# Mutating an antibody Fv against the acetolactate synthase small subunit

Target, acetolactate synthase small subunit: MTKHTLSVHLENKAGALVRVAALFSRRGFNIESLAVGPADEPGTSHMSIAVCVDERPLEQIVQQLSKLVNVISVQESSA

Starting Fv, numbered sequentially along each chain: VH: EVKLLESGPGLVAPSESLSITCTISGFSLTKYGVSWIRQPPGKGLEWLGVIWSEGDTDFNSLFKSRLSITRDNSKSQVFLEMDSLQTDDTAMYYCAKEHPFLGMDYWGQGTSVTVSS VL: EIVMTQSPKFMSTSIGDRVNITCKATQNIELGVTWYQQKPGQSPQALIFLTSFRFTGVPARFTGSGSGTDFTLTINNVKSEDLADYFCLQVLDLPYTFGSGTKLEIK

Backbone model:
Amino acid sequence: MTKHTLSVHLENKAGALVRVAALFSRRGFNIESLAVGPADEPGTSHMSIAVCVDERPLEQIVQQLSKLVNVISVQESSA
Amino acid sequence: EVKLLESGPGLVAPSESLSITCTISGFSLTKYGVSWIRQPPGKGLEWLGVIWSEGDTDFNSLFKSRLSITRDNSKSQVFLEMDSLQTDDTAMYYCAKEHPFLGMDYWGQGTSVTVSS
Amino acid sequence: EIVMTQSPKFMSTSIGDRVNITCKATQNIELGVTWYQQKPGQSPQALIFLTSFRFTGVPARFTGSGSGTDFTLTINNVKSEDLADYFCLQVLDLPYTFGSGTKLEIK
């Protein structure tokens, strides 16, 4: 099990965070912790997600997150 | 600390309009939206609508034709207006801080509105 | 719109018991449930977000579970201060919709 932290920049729209969390759940990732707060850009938020993965490449989920409707950007944060 | 306080008329005659002011402190209206919710006596909660941090609004379709939500960021105030009130509009009216991903995290104490002749 | 059906409507329990309150959605809402507690004469207070995460200051005896259409709020080791109405809220899509509520009474 390897712990990774993702930083997700989101538009403030209903369902945006739910869809991000659901993608992790559908892929079998366990969300260890989650924090959200307003971003500098008006009408947007930052979401910090800590997940544990056993061997799956994180790159694929980062690509999938980036395609979600209200996701502006995704990057892996240094742990 | 986050606080919201509703101020309304208390009593409204049927077919008249309702105006409620939500005064907020501890957060910025440019960072978080504000939702309006009502609770008829002894009943559940009904979400009425929201003004988002960008200033745009969304309304519950059941009420959309009768509702207006506006704000004054410099006074830290949000305004609910509702037209054509009837007796079944009698309820406790709340404003609440939107966390647009989590629903409402902080609620005001509510203001009671009675619609009666 | 998404309808949330909550059960039971009314529950009477004893201090120290474990209580389960359920919400069922008319469509898949993934993890998009927030739970509220409303004590008598008070406004709602947030308990749980995203099905299972506690808001700051919420005691660990409140836990949430479920996904898709079926969700549960569990209160372990019920205390006298848990006398309240409990509501679920779906936050996937607008309009936000609340469950019908569960009144918890303590013997």

None of these binders has been made or tested; all structures and binding effects are computed.

## Mutant 1

Per the model, alanine in place of light-chain Leu31 probably does not alter affinity. Leucine rests against target Ala21, whereas alanine only grazes target Val18. Heavy-chain His99 gains a hydrogen bond to the target's Val36 backbone, which may offset the loss. The starting Fv remains the reference, the best design so far, on which each mutant is built.

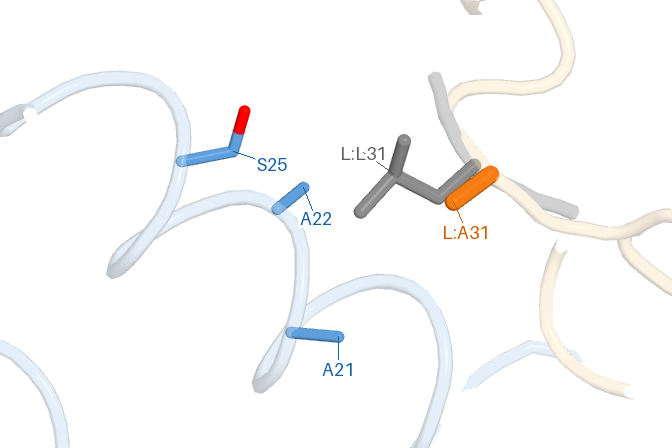
Alanine (orange) in place of light-chain Leu31 (gray), with target Ala21, Ala22 and Ser25 (blue). Dashes in these pictures mark polar contacts in a single prediction; the discussion ignores those that don't recur across predictions.

## Mutant 2

The predicted effect of asparagine in place of light-chain Ile29 is a large reduction in binding. Isoleucine only brushes target Val18, and the mutant cannot be placed reliably, so contacts offer no explanation. Isoleucine may support CDR-L1 from within.

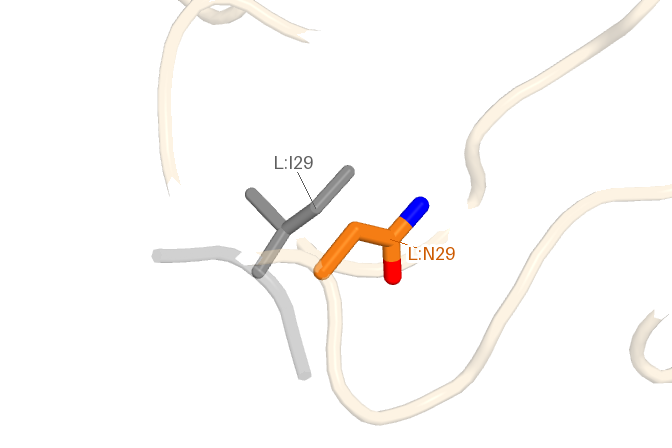
Asparagine in place of light-chain Ile29, with no target residue near enough to draw.

## Mutant 3

Computationally, the binder carrying glycine in place of heavy-chain Ser53 and asparagine in place of light-chain Gly32 binds far less favorably than the reference. Ser53 lightly touches target Asn12 and Gly43, and Gly32 skims target Val18. No dependable complex emerges, and the two effects cannot be separated.

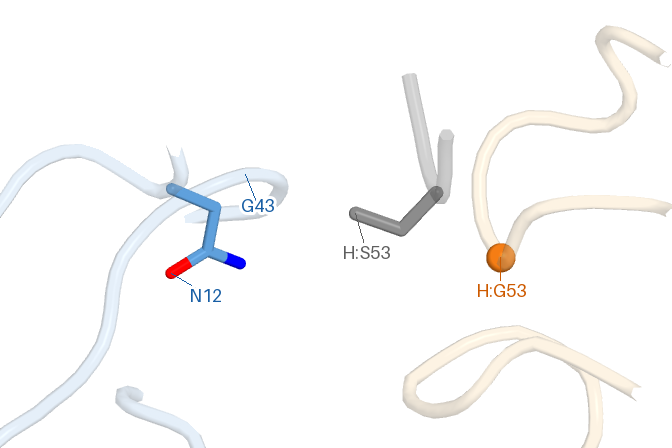
Glycine in place of heavy-chain Ser53, with target Asn12 and Gly43.

## Mutant 4

Per the model, histidine in place of heavy-chain Phe101 probably boosts affinity. In CDR-H3, phenylalanine contacts target Leu10, Asn12, Ala16, Leu17, Val36 and Ser45. Histidine still lies against Leu10, Asn12 and Leu17 and adds hydrogen bonds to Asn12 and Ser45, suggesting that this partly polar site prefers a polar ring. Heavy-chain Glu54 also bonds to the target's Gly43 backbone and heavy-chain Leu102 reaches target Val36, while light-chain Leu94 loses target Ala14. This mutant becomes the reference.

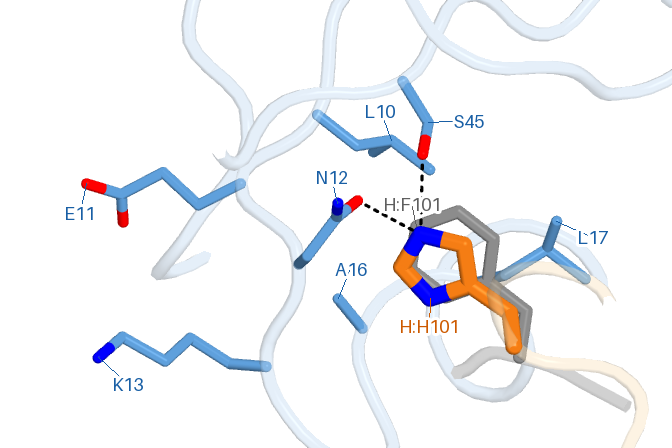
Histidine in place of heavy-chain Phe101, with target Leu10, Asn12, Leu17 and Ser45.

## Mutant 5

The predicted effect of phenylalanine in place of heavy-chain Pro100 is an improvement in binding. Proline scarcely reaches target Val36 and Ser45; phenylalanine covers both, along with Gly37 and Pro38. A flat ring plausibly suits this strand surface, where glycine leaves room.

Heavy-chain His101 now hydrogen-bonds to the target backbone at Asn12 and Ala14 and touches Lys13, giving up its earlier Asn12 bond and its Leu17 contact. Heavy-chain His99 loses target Val36. Phe100 is carried forward.

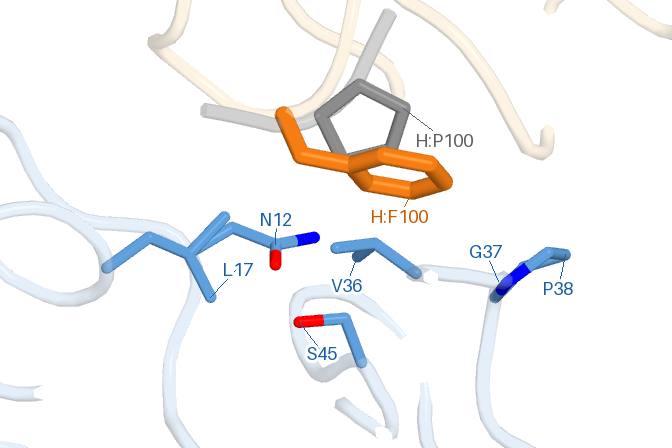
Phenylalanine in place of heavy-chain Pro100, with target Val36, Gly37, Pro38 and Ser45.

## Mutant 6

Computationally, the binder with phenylalanine in place of heavy-chain Tyr32 and serine in place of light-chain Leu50 binds far worse than the reference. Tyr32 leans on target Pro38, and Leu50 meets target Val18, Ala21 and Leu34. The mutant's placement is uncertain. Serine would likely cover that nonpolar patch poorly, but the missing tyrosine hydroxyl could also matter.

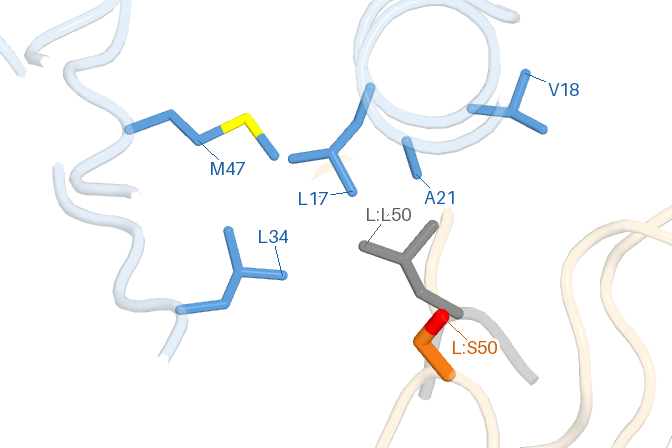
Serine in place of light-chain Leu50, with target Val18, Ala21 and Leu34.

## Mutant 7

Per the model, aspartate in place of heavy-chain Leu102, together with phenylalanine in place of light-chain Ile29, probably lowers affinity sharply. Leu102 contacts target Leu17, while Ile29 hardly reaches target Val18. No reliable binding arrangement is found. A charge beside leucine, a crowded CDR-L1, or both could be responsible.

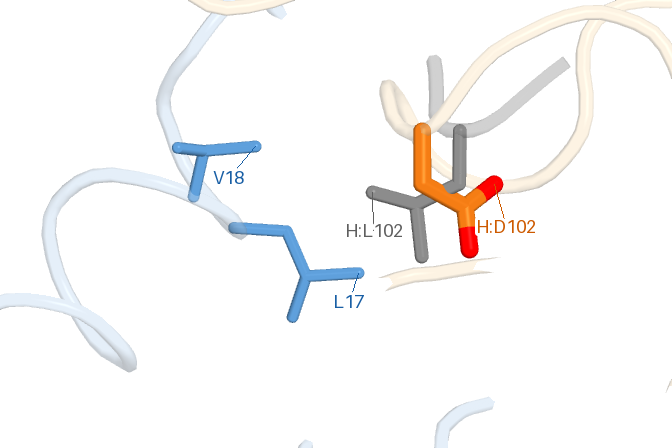
Aspartate in place of heavy-chain Leu102, with target Leu17 and Val18.

## Mutant 8

The predicted effect of tyrosine in place of light-chain Leu31 is a reduction in binding. Leucine sits against Ala21 and Ala22 on the target's helix. Tyrosine keeps Ala22 and reaches Ser25 with a hydrogen bond, but leaves Ala21. Since alanine was tolerated earlier, the ring's bulk seems a likelier cause than the lost contact.

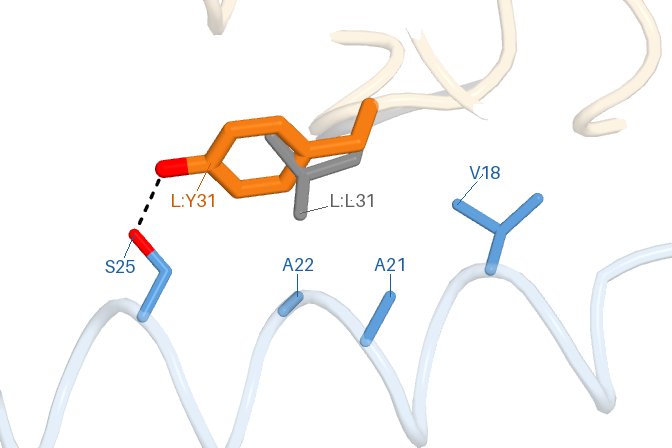
Tyrosine in place of light-chain Leu31, with target Ala21, Ala22 and Ser25.

## Mutant 9

Computationally, the binder carrying leucine in place of heavy-chain Phe100 and serine in place of light-chain Leu50 binds much less favorably than the reference. It yields no trustworthy complex. Both the ring over target Val36 to Pro38 and the leucine against target Val18, Ala21 and Leu34 are gone. Ser50, shared with mutant 6, is suspect but not isolated.

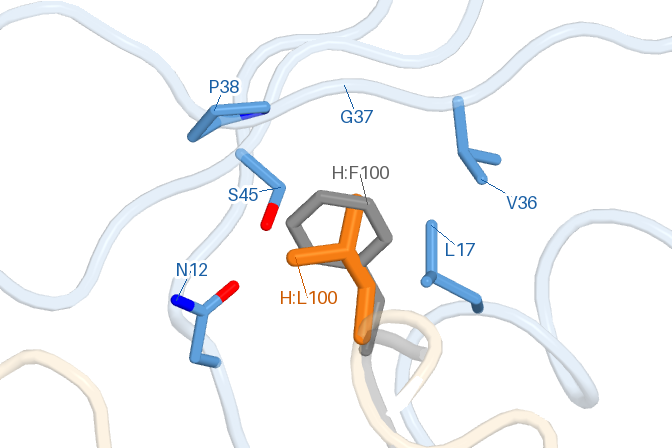
Leucine in place of heavy-chain Phe100, with target Val36, Gly37, Pro38 and Ser45.

## Mutant 10

Per the model, leucine in place of heavy-chain Glu54, with glutamate in place of light-chain Tyr96, probably boosts affinity. Leu54 keeps glutamate's contact with target Gly43 and adds Pro42, whose nonpolar ring may suit it. Neither residue at light-chain 96 touches the target consistently. Light-chain Glu30 regains a salt bridge to target Arg26, present in the starting Fv, and light-chain Leu94 returns to target Ala14. Either mutation could be responsible, and both enter the reference.

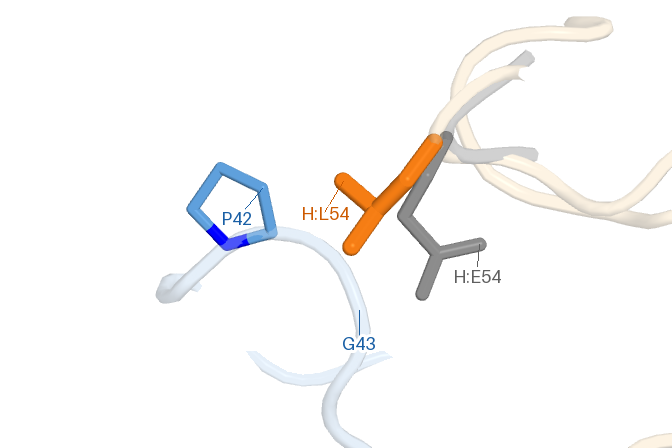
Leucine in place of heavy-chain Glu54, with target Pro42 and Gly43.

## Mutant 11

The predicted effect of threonine in place of heavy-chain Ser53 and leucine in place of light-chain Gly32 is a large reduction in binding. Threonine loses serine's faint touch on target Asn12, while leucine presses on target Val18, which glycine only skimmed. Heavy-chain Lys31 gains a bond to the target's Ala39 backbone. However, heavy-chain Leu54 leaves target Pro42 and Gly43, and heavy-chain His101 loses its bond to target Ala14. Added bulk may shift the Fv.

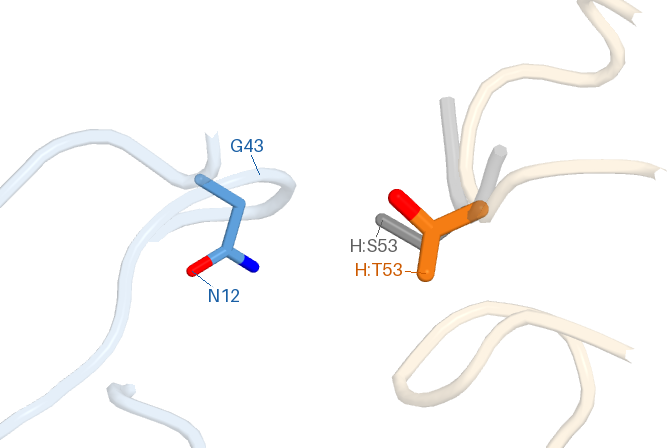
Threonine in place of heavy-chain Ser53, with target Asn12 and Gly43.

## Mutant 12

Computationally, the binder with glutamine in place of heavy-chain His101 and asparagine in place of light-chain Phe49 binds far worse than the reference. Glutamine stays against target Asn12, Lys13 and Ala14 and keeps the Asn12 backbone bond, but loses the one to Ala14. Asparagine drops the framework phenylalanine's contact with target Leu34. Both losses may contribute.

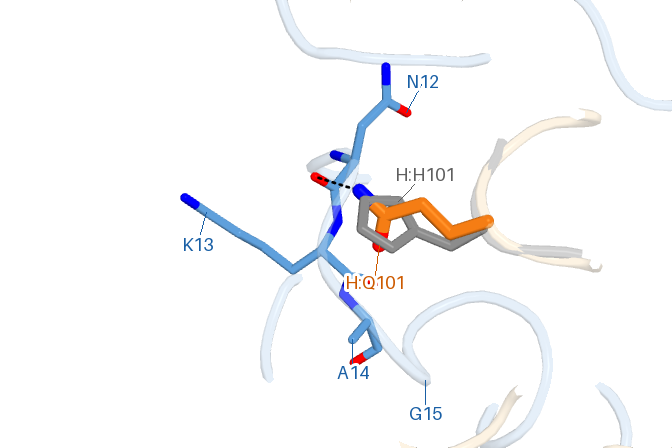
Glutamine in place of heavy-chain His101, with target Asn12, Lys13 and Ala14.

## Mutant 13

Per the model, tyrosine in place of heavy-chain Phe100 probably lowers affinity. The ring retains target Val36, Gly37, Pro38 and Ser45 and adds Leu17, but heavy-chain Tyr32 loses target Pro38. The hydroxyl may be costly to bury in these largely nonpolar surroundings.

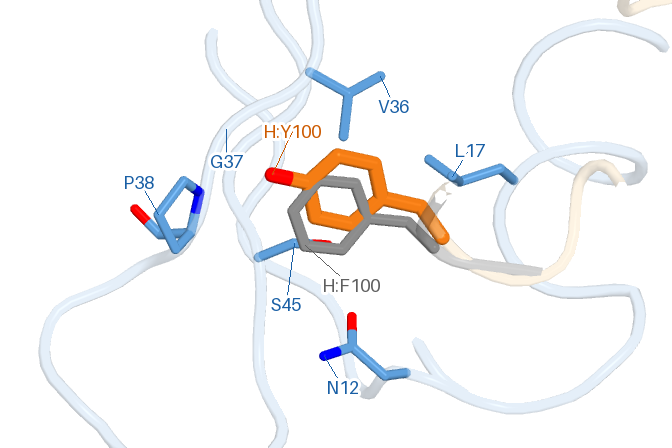
Tyrosine in place of heavy-chain Phe100, with target Leu17, Val36, Pro38 and Ser45.

## Mutant 14

The predicted effect of phenylalanine in place of heavy-chain Lys31 on binding is neutral. Both side chains rest on target Pro38, so this CDR-H1 contact apparently needs neither a charge nor a ring. The reference keeps lysine.

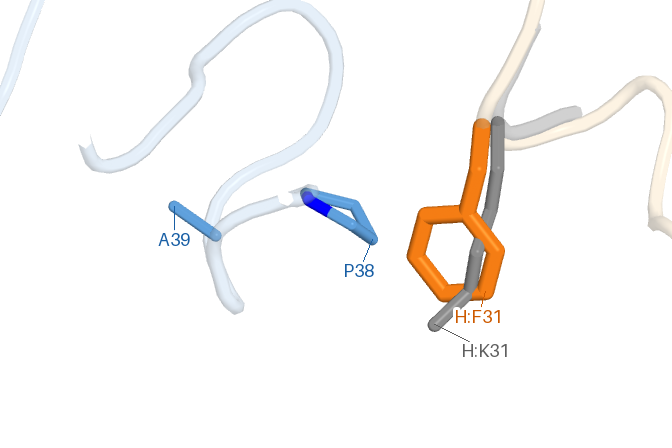
Phenylalanine in place of heavy-chain Lys31, with target Pro38 and Ala39.

## Mutant 15

Computationally, the binder carrying arginine in place of heavy-chain Tyr32 binds less favorably than the reference. Arginine still meets target Pro38, but heavy-chain Lys31 no longer does, while light-chain Glu30 gains target Val18. An aromatic face may suit proline better than a flexible, charged chain does here.

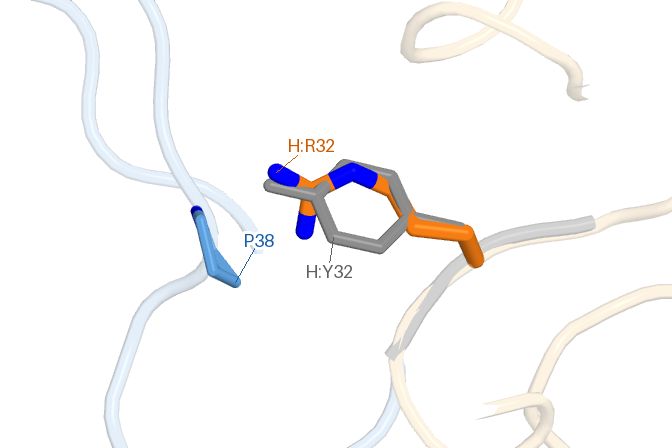
Arginine in place of heavy-chain Tyr32, with target Pro38.

## Mutant 16

Per the model, leucine in place of light-chain Glu30, with isoleucine in place of light-chain Leu31, probably leaves affinity unchanged. Leu30 keeps target Ala22 and trades the Arg26 salt bridge for contact with Val18 and Arg19, possibly an even exchange. Ile31 retains target Ala21 and Ala22. Neither mutation is kept.

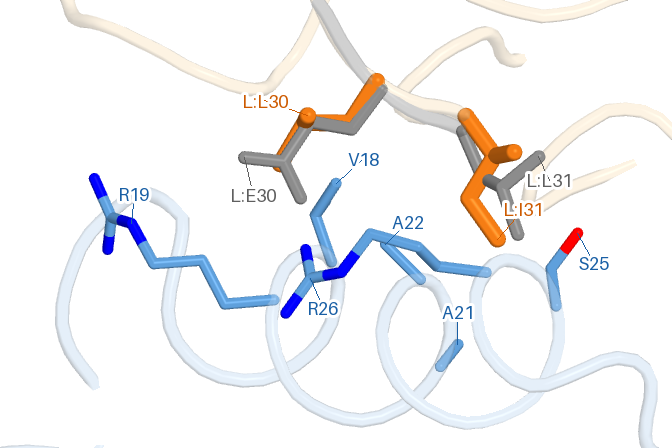
Leucine and isoleucine in place of light-chain Glu30 and Leu31, with target Val18, Arg19, Ala21, Ala22 and Arg26.

## Mutant 17

The predicted effect of tyrosine in place of heavy-chain Leu102 is a large reduction in binding. Leucine lies against target Leu17, whereas tyrosine finds no lasting contact. Heavy-chain Phe100 comes off target Val36, Gly37 and Pro38, while heavy-chain His99, Phe100 and His101 pick up target Val36, Asn12 and Leu10, respectively. The larger side chain appears to unseat CDR-H3.

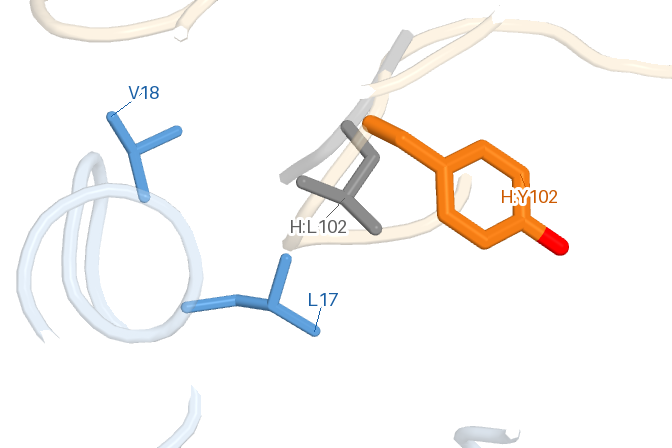
Tyrosine in place of heavy-chain Leu102, with target Leu17 and Val18.

## Final design

The best design is mutant 10: VH: EVKLLESGPGLVAPSESLSITCTISGFSLTKYGVSWIRQPPGKGLEWLGVIWSLGDTDFNSLFKSRLSITRDNSKSQVFLEMDSLQTDDTAMYYCAKEHFHLGMDYWGQGTSVTVSS VL: EIVMTQSPKFMSTSIGDRVNITCKATQNIELGVTWYQQKPGQSPQALIFLTSFRFTGVPARFTGSGSGTDFTLTINNVKSEDLADYFCLQVLDLPETFGSGTKLEIK

It carries heavy-chain Leu54, Phe100 and His101 and light-chain Glu96. It is predicted to bind far better than the starting Fv, with a confidently modelled interface.

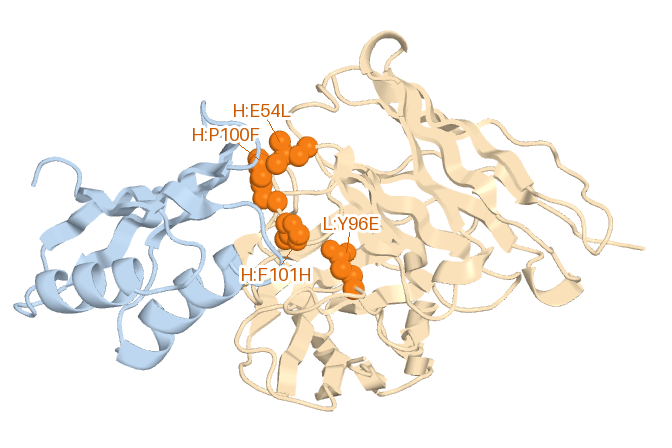
The final complex, with the target pale blue, the binder pale orange and the mutated side chains as orange spheres.

## What this target wants

In heavy-chain CDR-H3, the predictions favor phenylalanine over proline or tyrosine at 100, covering the target's Val36 to Pro38 strand. They favor histidine at 101, bonding to the target backbone at Asn12 and Ala14, and leucine at 102 against target Leu17. Heavy-chain Tyr32 is preferred to arginine beside target Pro38. Heavy-chain Leu54, at target Pro42, is supported only jointly with light-chain Glu96.

The favored light chain offers mostly nonpolar side chains: Phe49, Leu50 and Phe53 around target Leu34, Leu92 on target Val18, and Leu94 on target Ala14. The Leu92 backbone also hydrogen-bonds to that of target Gly15. There is some latitude at heavy-chain 31 and light-chain 30 and 31, although the last prefers an aliphatic residue to tyrosine.

The predictions disfavor tyrosine at heavy-chain 102 and asparagine at light-chain 29. Paired mutations also argue against small polar residues at light-chain 49 and 50, and against changing heavy-chain Ser53 while enlarging light-chain Gly32, however little those two touch the target.